# Reading a mixed-charge surface on a sugar-phosphate isomerase

The site poses an awkward problem: acidic side chains, lysines and greasy methionine, leucine and valine residues lie close together. A binder has to cover the nonpolar parts while matching each charge with its opposite, and a side chain that suits one spot may clash with its neighbor.

The target is a sugar-phosphate isomerase of the RpiB/LacA/LacB family from Anaerococcus, and the binder is a small helical protein. Structures and verdicts on binding alike were computed from predicted interfaces, not measured, so whether any of these designs binds is unknown.

Target sequence: MKVFLASDMDGKGLKDALVEEVKRLGYDYEDLTQEGFDLVDSSNAVCKKLLEVDGMLTSGSDDQSVGVVIDKYGAGSYMACSKHKGMIAAEVSEERSALMTKRHNGARILVMGSAIVGEELAKSCLRSFLSHGYDGGRHQIRIDMLNKML

Starting design, the first working design: GAIERAARRLLAEPPPYDLSLPTLVALLMFLFEAYREARDYAKLREMREDLEAIIRDYEGDPEYEHSVRRARFVLGQVNEVLAQ

Predicted structure:
Amino acid sequence: MKVFLASDMDGKGLKDALVEEVKRLGYDYEDLTQEGFDLVDSSNAVCKKLLEVDGMLTSGSDDQSVGVVIDKYGAGSYMACSKHKGMIAAEVSEERSALMTKRHNGARILVMGSAIVGEELAKSCLRSFLSHGYDGGRHQIRIDMLNKML
Amino acid sequence: GAIERAARRLLAEPPPYDLSLPTLVALLMFLFEAYREARDYAKLREMREDLEAIIRDYEGDPEYEHSVRRARFVLGQVNEVLAQ
Repeated sequence: MKVFLASDMDGKGLKDALVEEVKRLGYDYEDLTQEGFDLVDSSNAVCKKLLEVDGMLTSGSDDQSVGVVIDKYGAGSYMACSKHKGMIAAEVSEERSALMTKRHNGARILVMGSAIVGEELAKSCLRSFLSHGYDGGRHQIRIDMLNKML
Repeated sequence: GAIERAARRLLAEPPPYDLSLPTLVALLMFLFEAYREARDYAKLREMREDLEAIIRDYEGDPEYEHSVRRARFVLGQVNEVLAQ
């Protein structure tokens, strides 16, 4: 399993800390961040890389590569990643999780906001995600509610 | 500005997604920064109505206490900008 990471400028500090945690844990990784990335750039870079490497992995392998995308609040990268066909993102948007959502089996991308999640919690979520047991928990609000508010 | 451009890229297509309340509030925090940078007061007034609806609909629900507090904080910032 290889871990692909990216961030925009607001997420850079937390993304750097998560790269160090991935190294400490002994996973192969690649930081895709480039200067000037906004959250759409970082999300697209990770999603495109995952789609490329999935073509190299065959059925019966548990060695799927995963992504980590960090911005300031998380919601933007979550939306941007979710626009890619077949991409399932798990977002850590609150500390409380188990009462709010079902566990996301098959999530390929972990998304966190640097202004939302502290470094130690982010590393804990990352360790859980990489062990294939991640249950980030969240409550889903339907798109029709969002449309009424906007 | 850069935040406004990122927001426009993000919203170029209508979102077909279900969003949790925490995710929705985090999105509104990001959009507030974009609209403030752009001085888009019409959008800030629409956001004020949306934040007021969120607070009205979810206050008193302990599951969403953090989200409501964040929504109140953003609403305060929106009101401060609109009062200038």

## Helix 2 and the surfaces behind it

Binding by the L27M/Y64Q mutant was predicted to trail that of the working design by a wide margin. Binder L27, on helix 2, had packed against the target's M79, while Y64, in a loop, had no steady contact. The mutant could not be placed with confidence. Methionine is also nonpolar, so the contacts do not explain so large a fall, nor which mutation caused it. The starting design was kept.

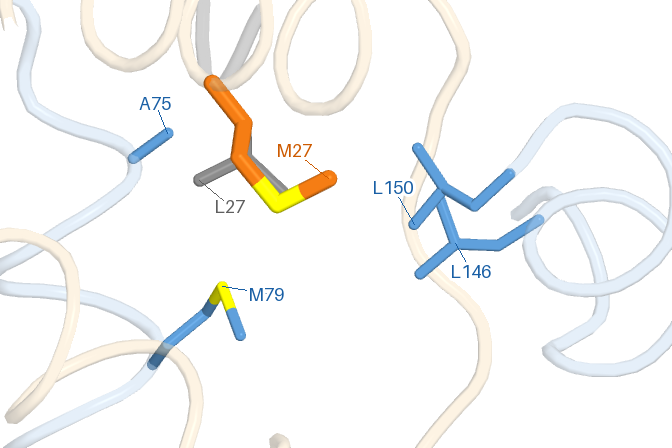
The L27M mutation laid onto the earlier design's pose, with the old side chain in gray, the new one in orange and target residues, including A75 and M79, in blue. Throughout, dashed lines are the polar contacts of just the one model drawn; only those that persist from model to model count as bonds in the text.

In the D57L mutant, recognition of the target was predicted to be much poorer. D57 lies on helix 3 and had touched nothing on the target steadily, yet with leucine there the model lost its confident placement of the binder. The mutation swaps a charge for a greasy side chain, but the contacts offer no reason for the damage. The working design did not change.

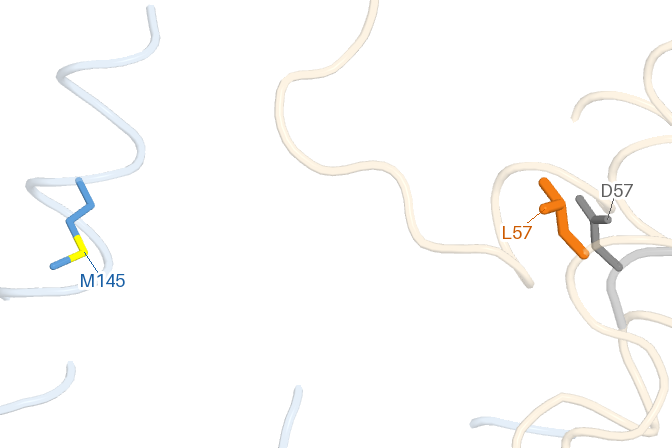
The D57L mutation, with target residue M145.

Judged against the working design, the P22Y/A26D/R70W mutant's hold on the target was predicted to be far looser. On helix 2, P22 had grazed the target's S93 and A26 had packed on Y73; on helix 4, R70 had lain against I116. No reliable pose emerged for the mutant. A26D probably hurt by putting a charge where a small nonpolar side chain had met an aromatic ring, but the other two mutations may share the blame. The starting design stood.

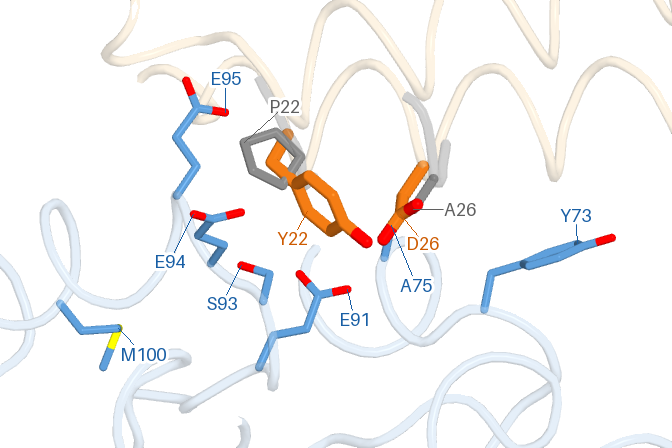
The A26D and P22Y mutations, with target residues including Y73, S93 and E94.

## Helix 1 and the loop that follows it

I3K/P15L/Y41R seemed to enhance predicted affinity, and this mutant became the working design. Residue 3, on helix 1, had made no steady contact as isoleucine; as lysine it formed a salt bridge with the target's D10, though it also sat near the like-charged K72. In the loop, L15 packed on M79 as P15 had. Residue 41, on helix 3, stayed clear of the target. The pose shifted, and L19 now packed on M79 too. The new salt bridge is a likely contributor, but the three mutations were not separated.

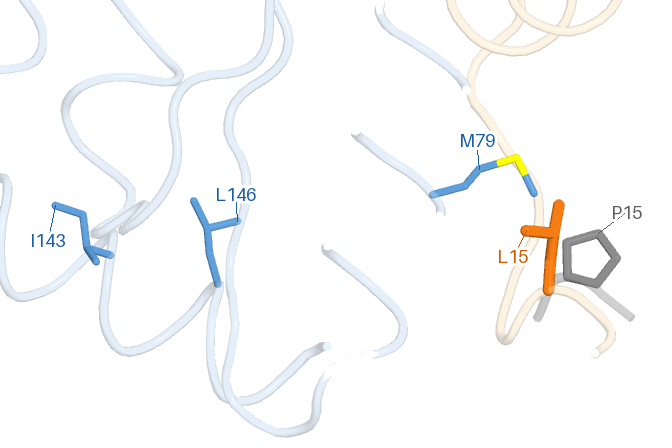
The P15L mutation, with target residues M79, I143 and L146.

## The face of helix 2

Binding by the T23Y/L27I/E33W mutant was predicted to fall far behind that of the working design. T23 had packed on the target's A75 and E91 and hydrogen-bonded to E91, and L27 had covered M79. E33 had formed a salt bridge with K72 and a hydrogen bond with Y73, despite lying near the like-charged D10. The mutant had no trustworthy pose. Tryptophan cannot replace the charge that paired with K72, which may be part of the cause. The working design was unchanged.

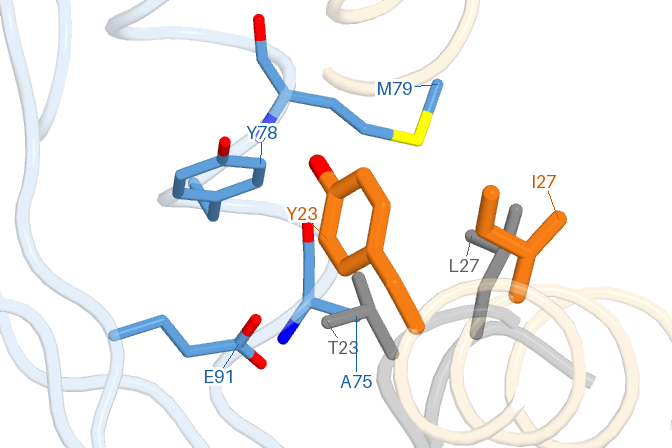
The T23Y and L27I mutations laid onto the earlier design's pose, with target residues including M79 and E91.

In the M29N mutant, recognition of the target was predicted to be much poorer. M29 had packed on the target's Y73, and this single mutation was enough to leave the binder without a dependable placement. Asparagine is polar and shorter, so it probably made a worse partner for the aromatic ring. Methionine stayed.

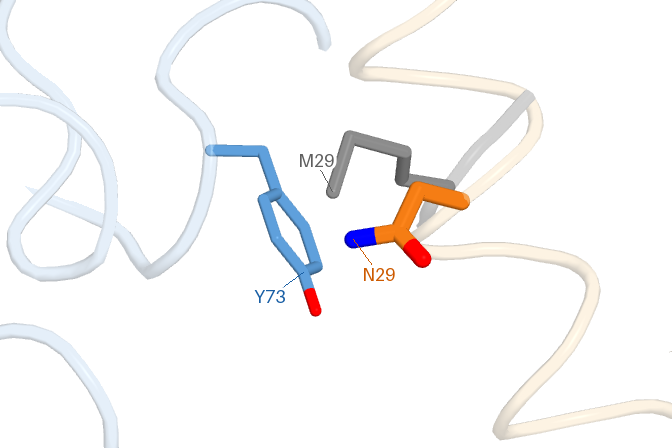
The M29N mutation laid onto the earlier design's pose, with target residue Y73.

Judged against the working design, the K3S/E33K mutant's hold on the target was predicted to be far looser. K3 had bridged to D10, and E33 to K72. Serine has no charge to offer D10, and a lysine at 33 would probably repel K72. The model could not settle on a pose, so the share of each mutation remains open. Neither was carried forward.

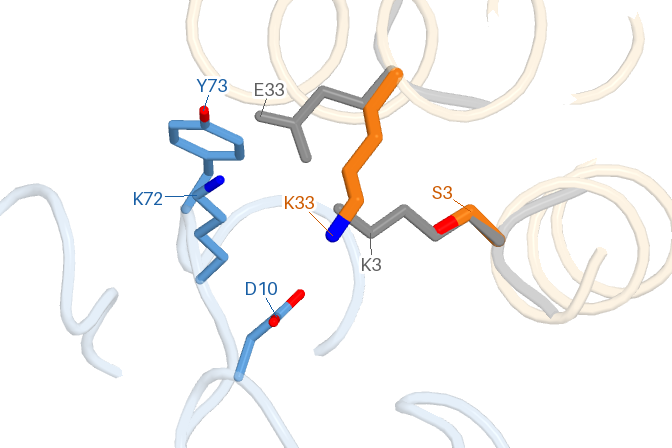
The E33K and K3S mutations laid onto the earlier design's pose, with target residues D10, K72 and Y73.

A6V/M29S seemed to diminish predicted affinity, and by a large amount. A6, on helix 1, had packed on the target's D38, and M29 again on Y73. Confidence in the pose was lost. Serine, like asparagine, is a small polar stand-in for methionine, which may account for much of the loss; whether the bulkier valine also did harm cannot be told. The working design held its place.

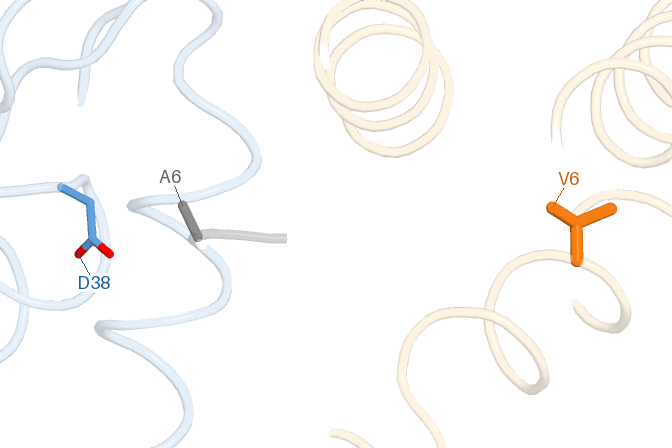
The A6V mutation laid onto the earlier design's pose, with target residue D38.

## From the loop to helix 4

Binding by the Y17E/T23E/R70V mutant was predicted to trail that of the working design badly, this time in a pose that could be read. Y17 had hydrogen-bonded to the target's Y78, and the R70 side chain to the backbone of S93; their replacements made no steady contact. E23 now faced E91, and repulsion between those like charges is a likely cause. The pose shifted, and new packing by E13 on K83, P16 on M79 and P22 on E95 did not make up for the losses. The mutant was dropped.

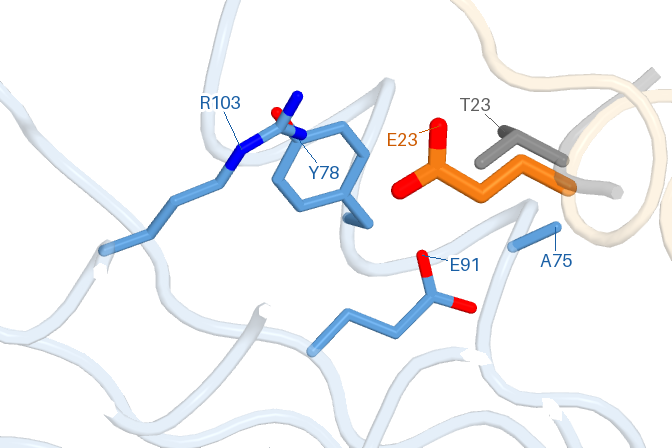
The T23E mutation, with target residues including A75, Y78 and E91.

In the L11Y/E13Q/A26I mutant, recognition of the target was predicted to be much poorer. All three residues had made only light contact: L11 with the target's M79 and K83, E13 with K83, and A26 with Y73 and A75. The mutant gave no reliable pose. Added bulk at 11 and 26 may have been hard to fit, but such slight contacts do not explain the size of the drop. The working design remained.

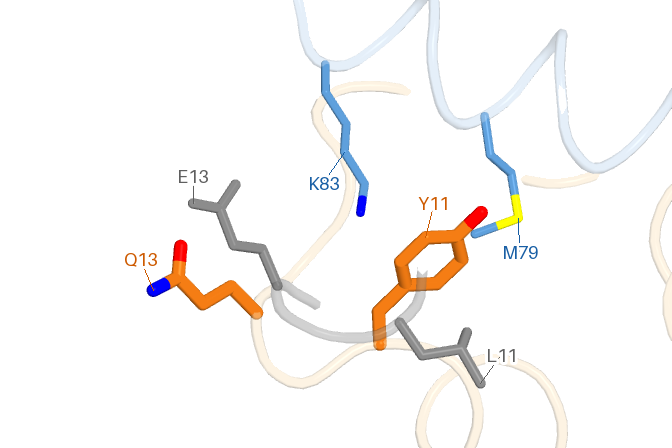
The L11Y and E13Q mutations laid onto the earlier design's pose, with target residues M79 and K83.

## The acidic corner and the lysine

Judged against the working design, the L11E mutant's hold on the target was predicted to be firmer, and it became the new working design. E11 gave up L11's light touch on M79 and K83 and made no steady contact of its own. Elsewhere, R5 gained salt bridges with the target's D38 and D41, and L10 packed on V40. Those new charge pairs probably account for the gain, though the contacts do not show how E11 brought them about.

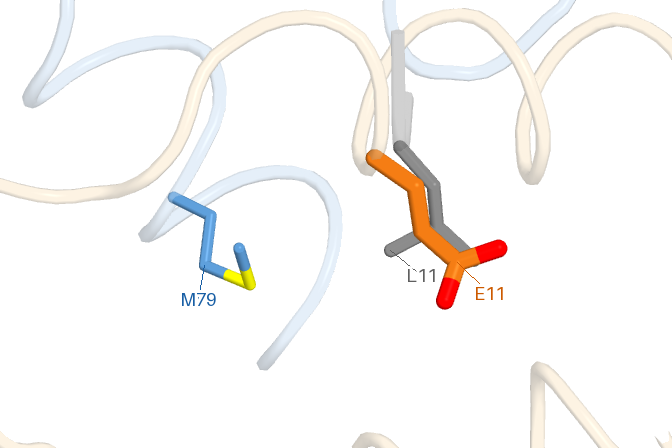
The L11E mutation, with target residue M79.

E33D/M47V seemed to enhance predicted affinity, and the pair was carried forward. D33 kept both the salt bridge with the target's K72 and the hydrogen bond with Y73, but lost E33's packing on them. The shorter acid also no longer crowded D10, and that relief from like charge may explain the gain. Residue 47, on helix 3, touched nothing steadily before or after, and E13 now packed on K83.

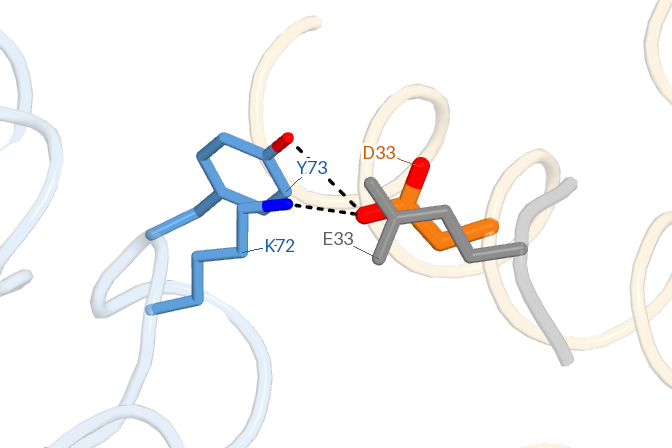
The E33D mutation, with target residues K72 and Y73.

## The loop's grip and the outer helices

Binding by the L19M/S67K mutant was predicted to trail that of the working design. L19 had packed on the target's Y78 and M79; M19 kept only M79. On helix 4, S67 had hydrogen-bonded to E94, whereas K67 found no steady partner despite its opposite charge. The backbones of L10 and E13 lost their hydrogen bonds to K83, and L15 its packing on S82. P14's backbone picked up a bond to K83 and P16 packed on M79, probably too little to compensate. Both mutations were set aside.

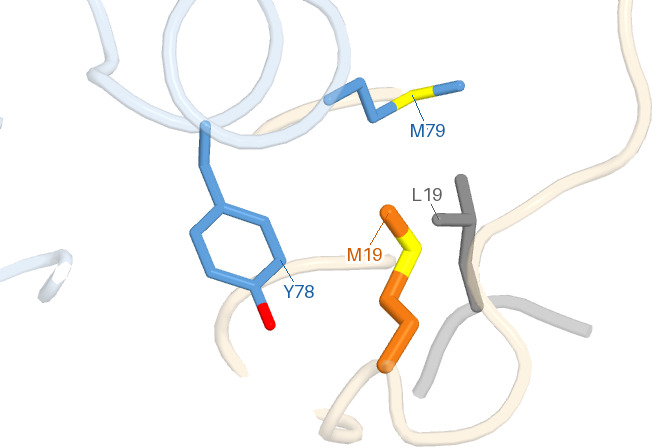
The L19M mutation, with target residues Y78 and M79.

In the R9Y/L27V/S67D mutant, recognition of the target was predicted to be much poorer. R9 had formed salt bridges with the target's D38 and D41 and packed on V40; L27 had covered M79, and S67 had bonded to E94. No confident placement survived. Losing a positive charge beside two acids probably mattered, but the three mutations cannot be ranked. The working design stayed put.

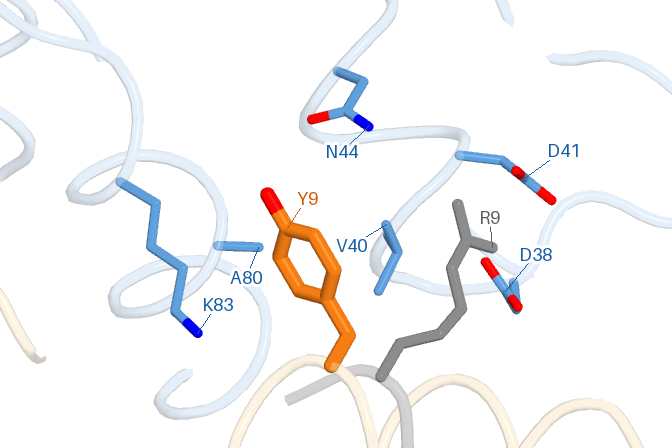
The R9Y mutation, with target residues including D38, V40 and D41.

Judged against the working design, the A2S/R5E/E13D mutant's hold on the target was predicted to be looser. S2 grazed D38 just as A2 had, and D13 kept E13's packing on K83 and its backbone hydrogen bond there. R5, however, had bridged to D38 and D41 and hydrogen-bonded to the backbone of G36, and E5 kept none of this. An acid facing two acids is the likeliest reason, though R5E was not tried alone. The arginine was retained.

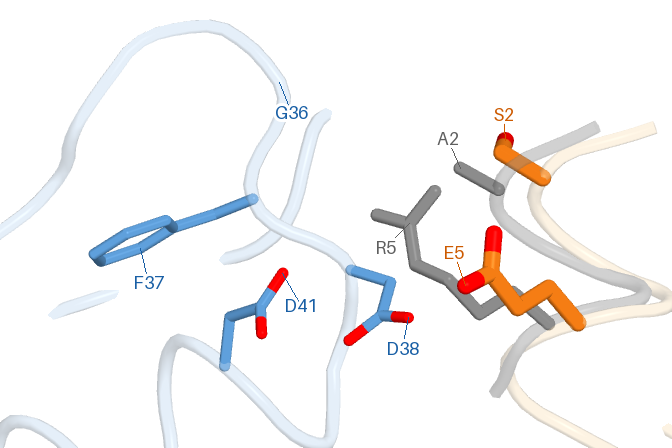
The R5E and A2S mutations, with target residues including G36, D38 and D41.

Y17L/P22L seemed to diminish predicted affinity. L17 lost Y17's light contact with the target's Y78 and S82. L22 spread over S93, E94 and E95, where P22 had packed on E94 alone; R70 gained a salt bridge with E94, and P16 packing on M79. Against that, L10 lost its packing on A80, and the backbones of L10 and E13 again let go of K83, which may have outweighed the gains. The working design was left as it was.

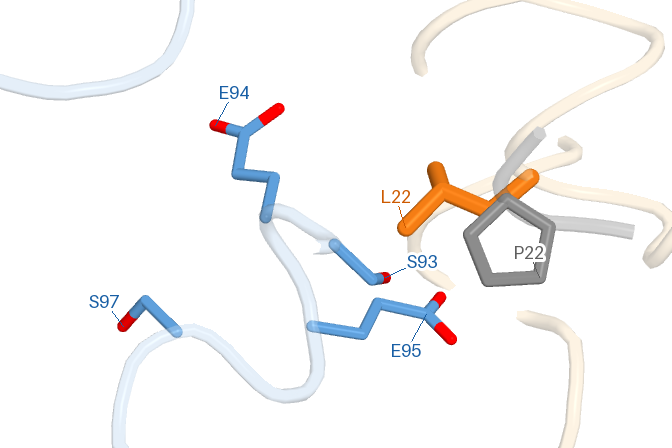
The P22L mutation, with target residues including S93, E94 and E95.

The best design overall was therefore the E33D/M47V mutant, which also carries I3K, P15L, Y41R and L11E. It was predicted to bind far better than the starting design.

Final design: GAKERAARRLEAEPLPYDLSLPTLVALLMFLFDAYREARDRAKLREVREDLEAIIRDYEGDPEYEHSVRRARFVLGQVNEVLAQ

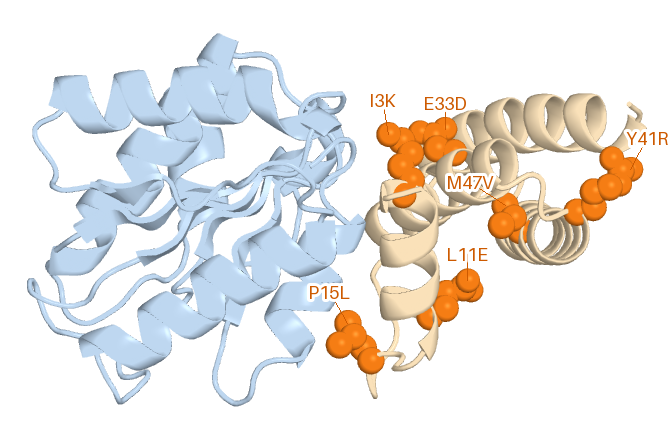
The whole final complex, with the target in pale blue, the binder in pale orange and the side chains that differ from the start as orange spheres.

## What this target wants from a binder

The predictions favor positive charge on helix 1: arginines at 5 and 9 facing the target's D38 and D41, and lysine at 3 facing D10. Each was lost only alongside other mutations, so their separate worth is unproven.

On helix 2, they favor an acid at 33 to pair with K72, with aspartate apparently suiting the spot better than glutamate because D10 is near. Methionine at 29 has the clearest support, since M29N failed alone: Y73 calls for a nonpolar partner. Threonine at 23 suits E91, and another acid there is best avoided. Leucine at 27 covers M79; methionine, isoleucine and valine all did badly there, though never by themselves. Alanine at 26 is safest left small and uncharged, with the same caveat.

Leucines at 15 and 19 cover the methionine surface, while the backbones of L10 and E13 hold K83. Changes nearby should leave that grip undisturbed. Residues off the interface need care too: D57L was costly without any contact to lose, whereas L11E helped while giving up a weak one.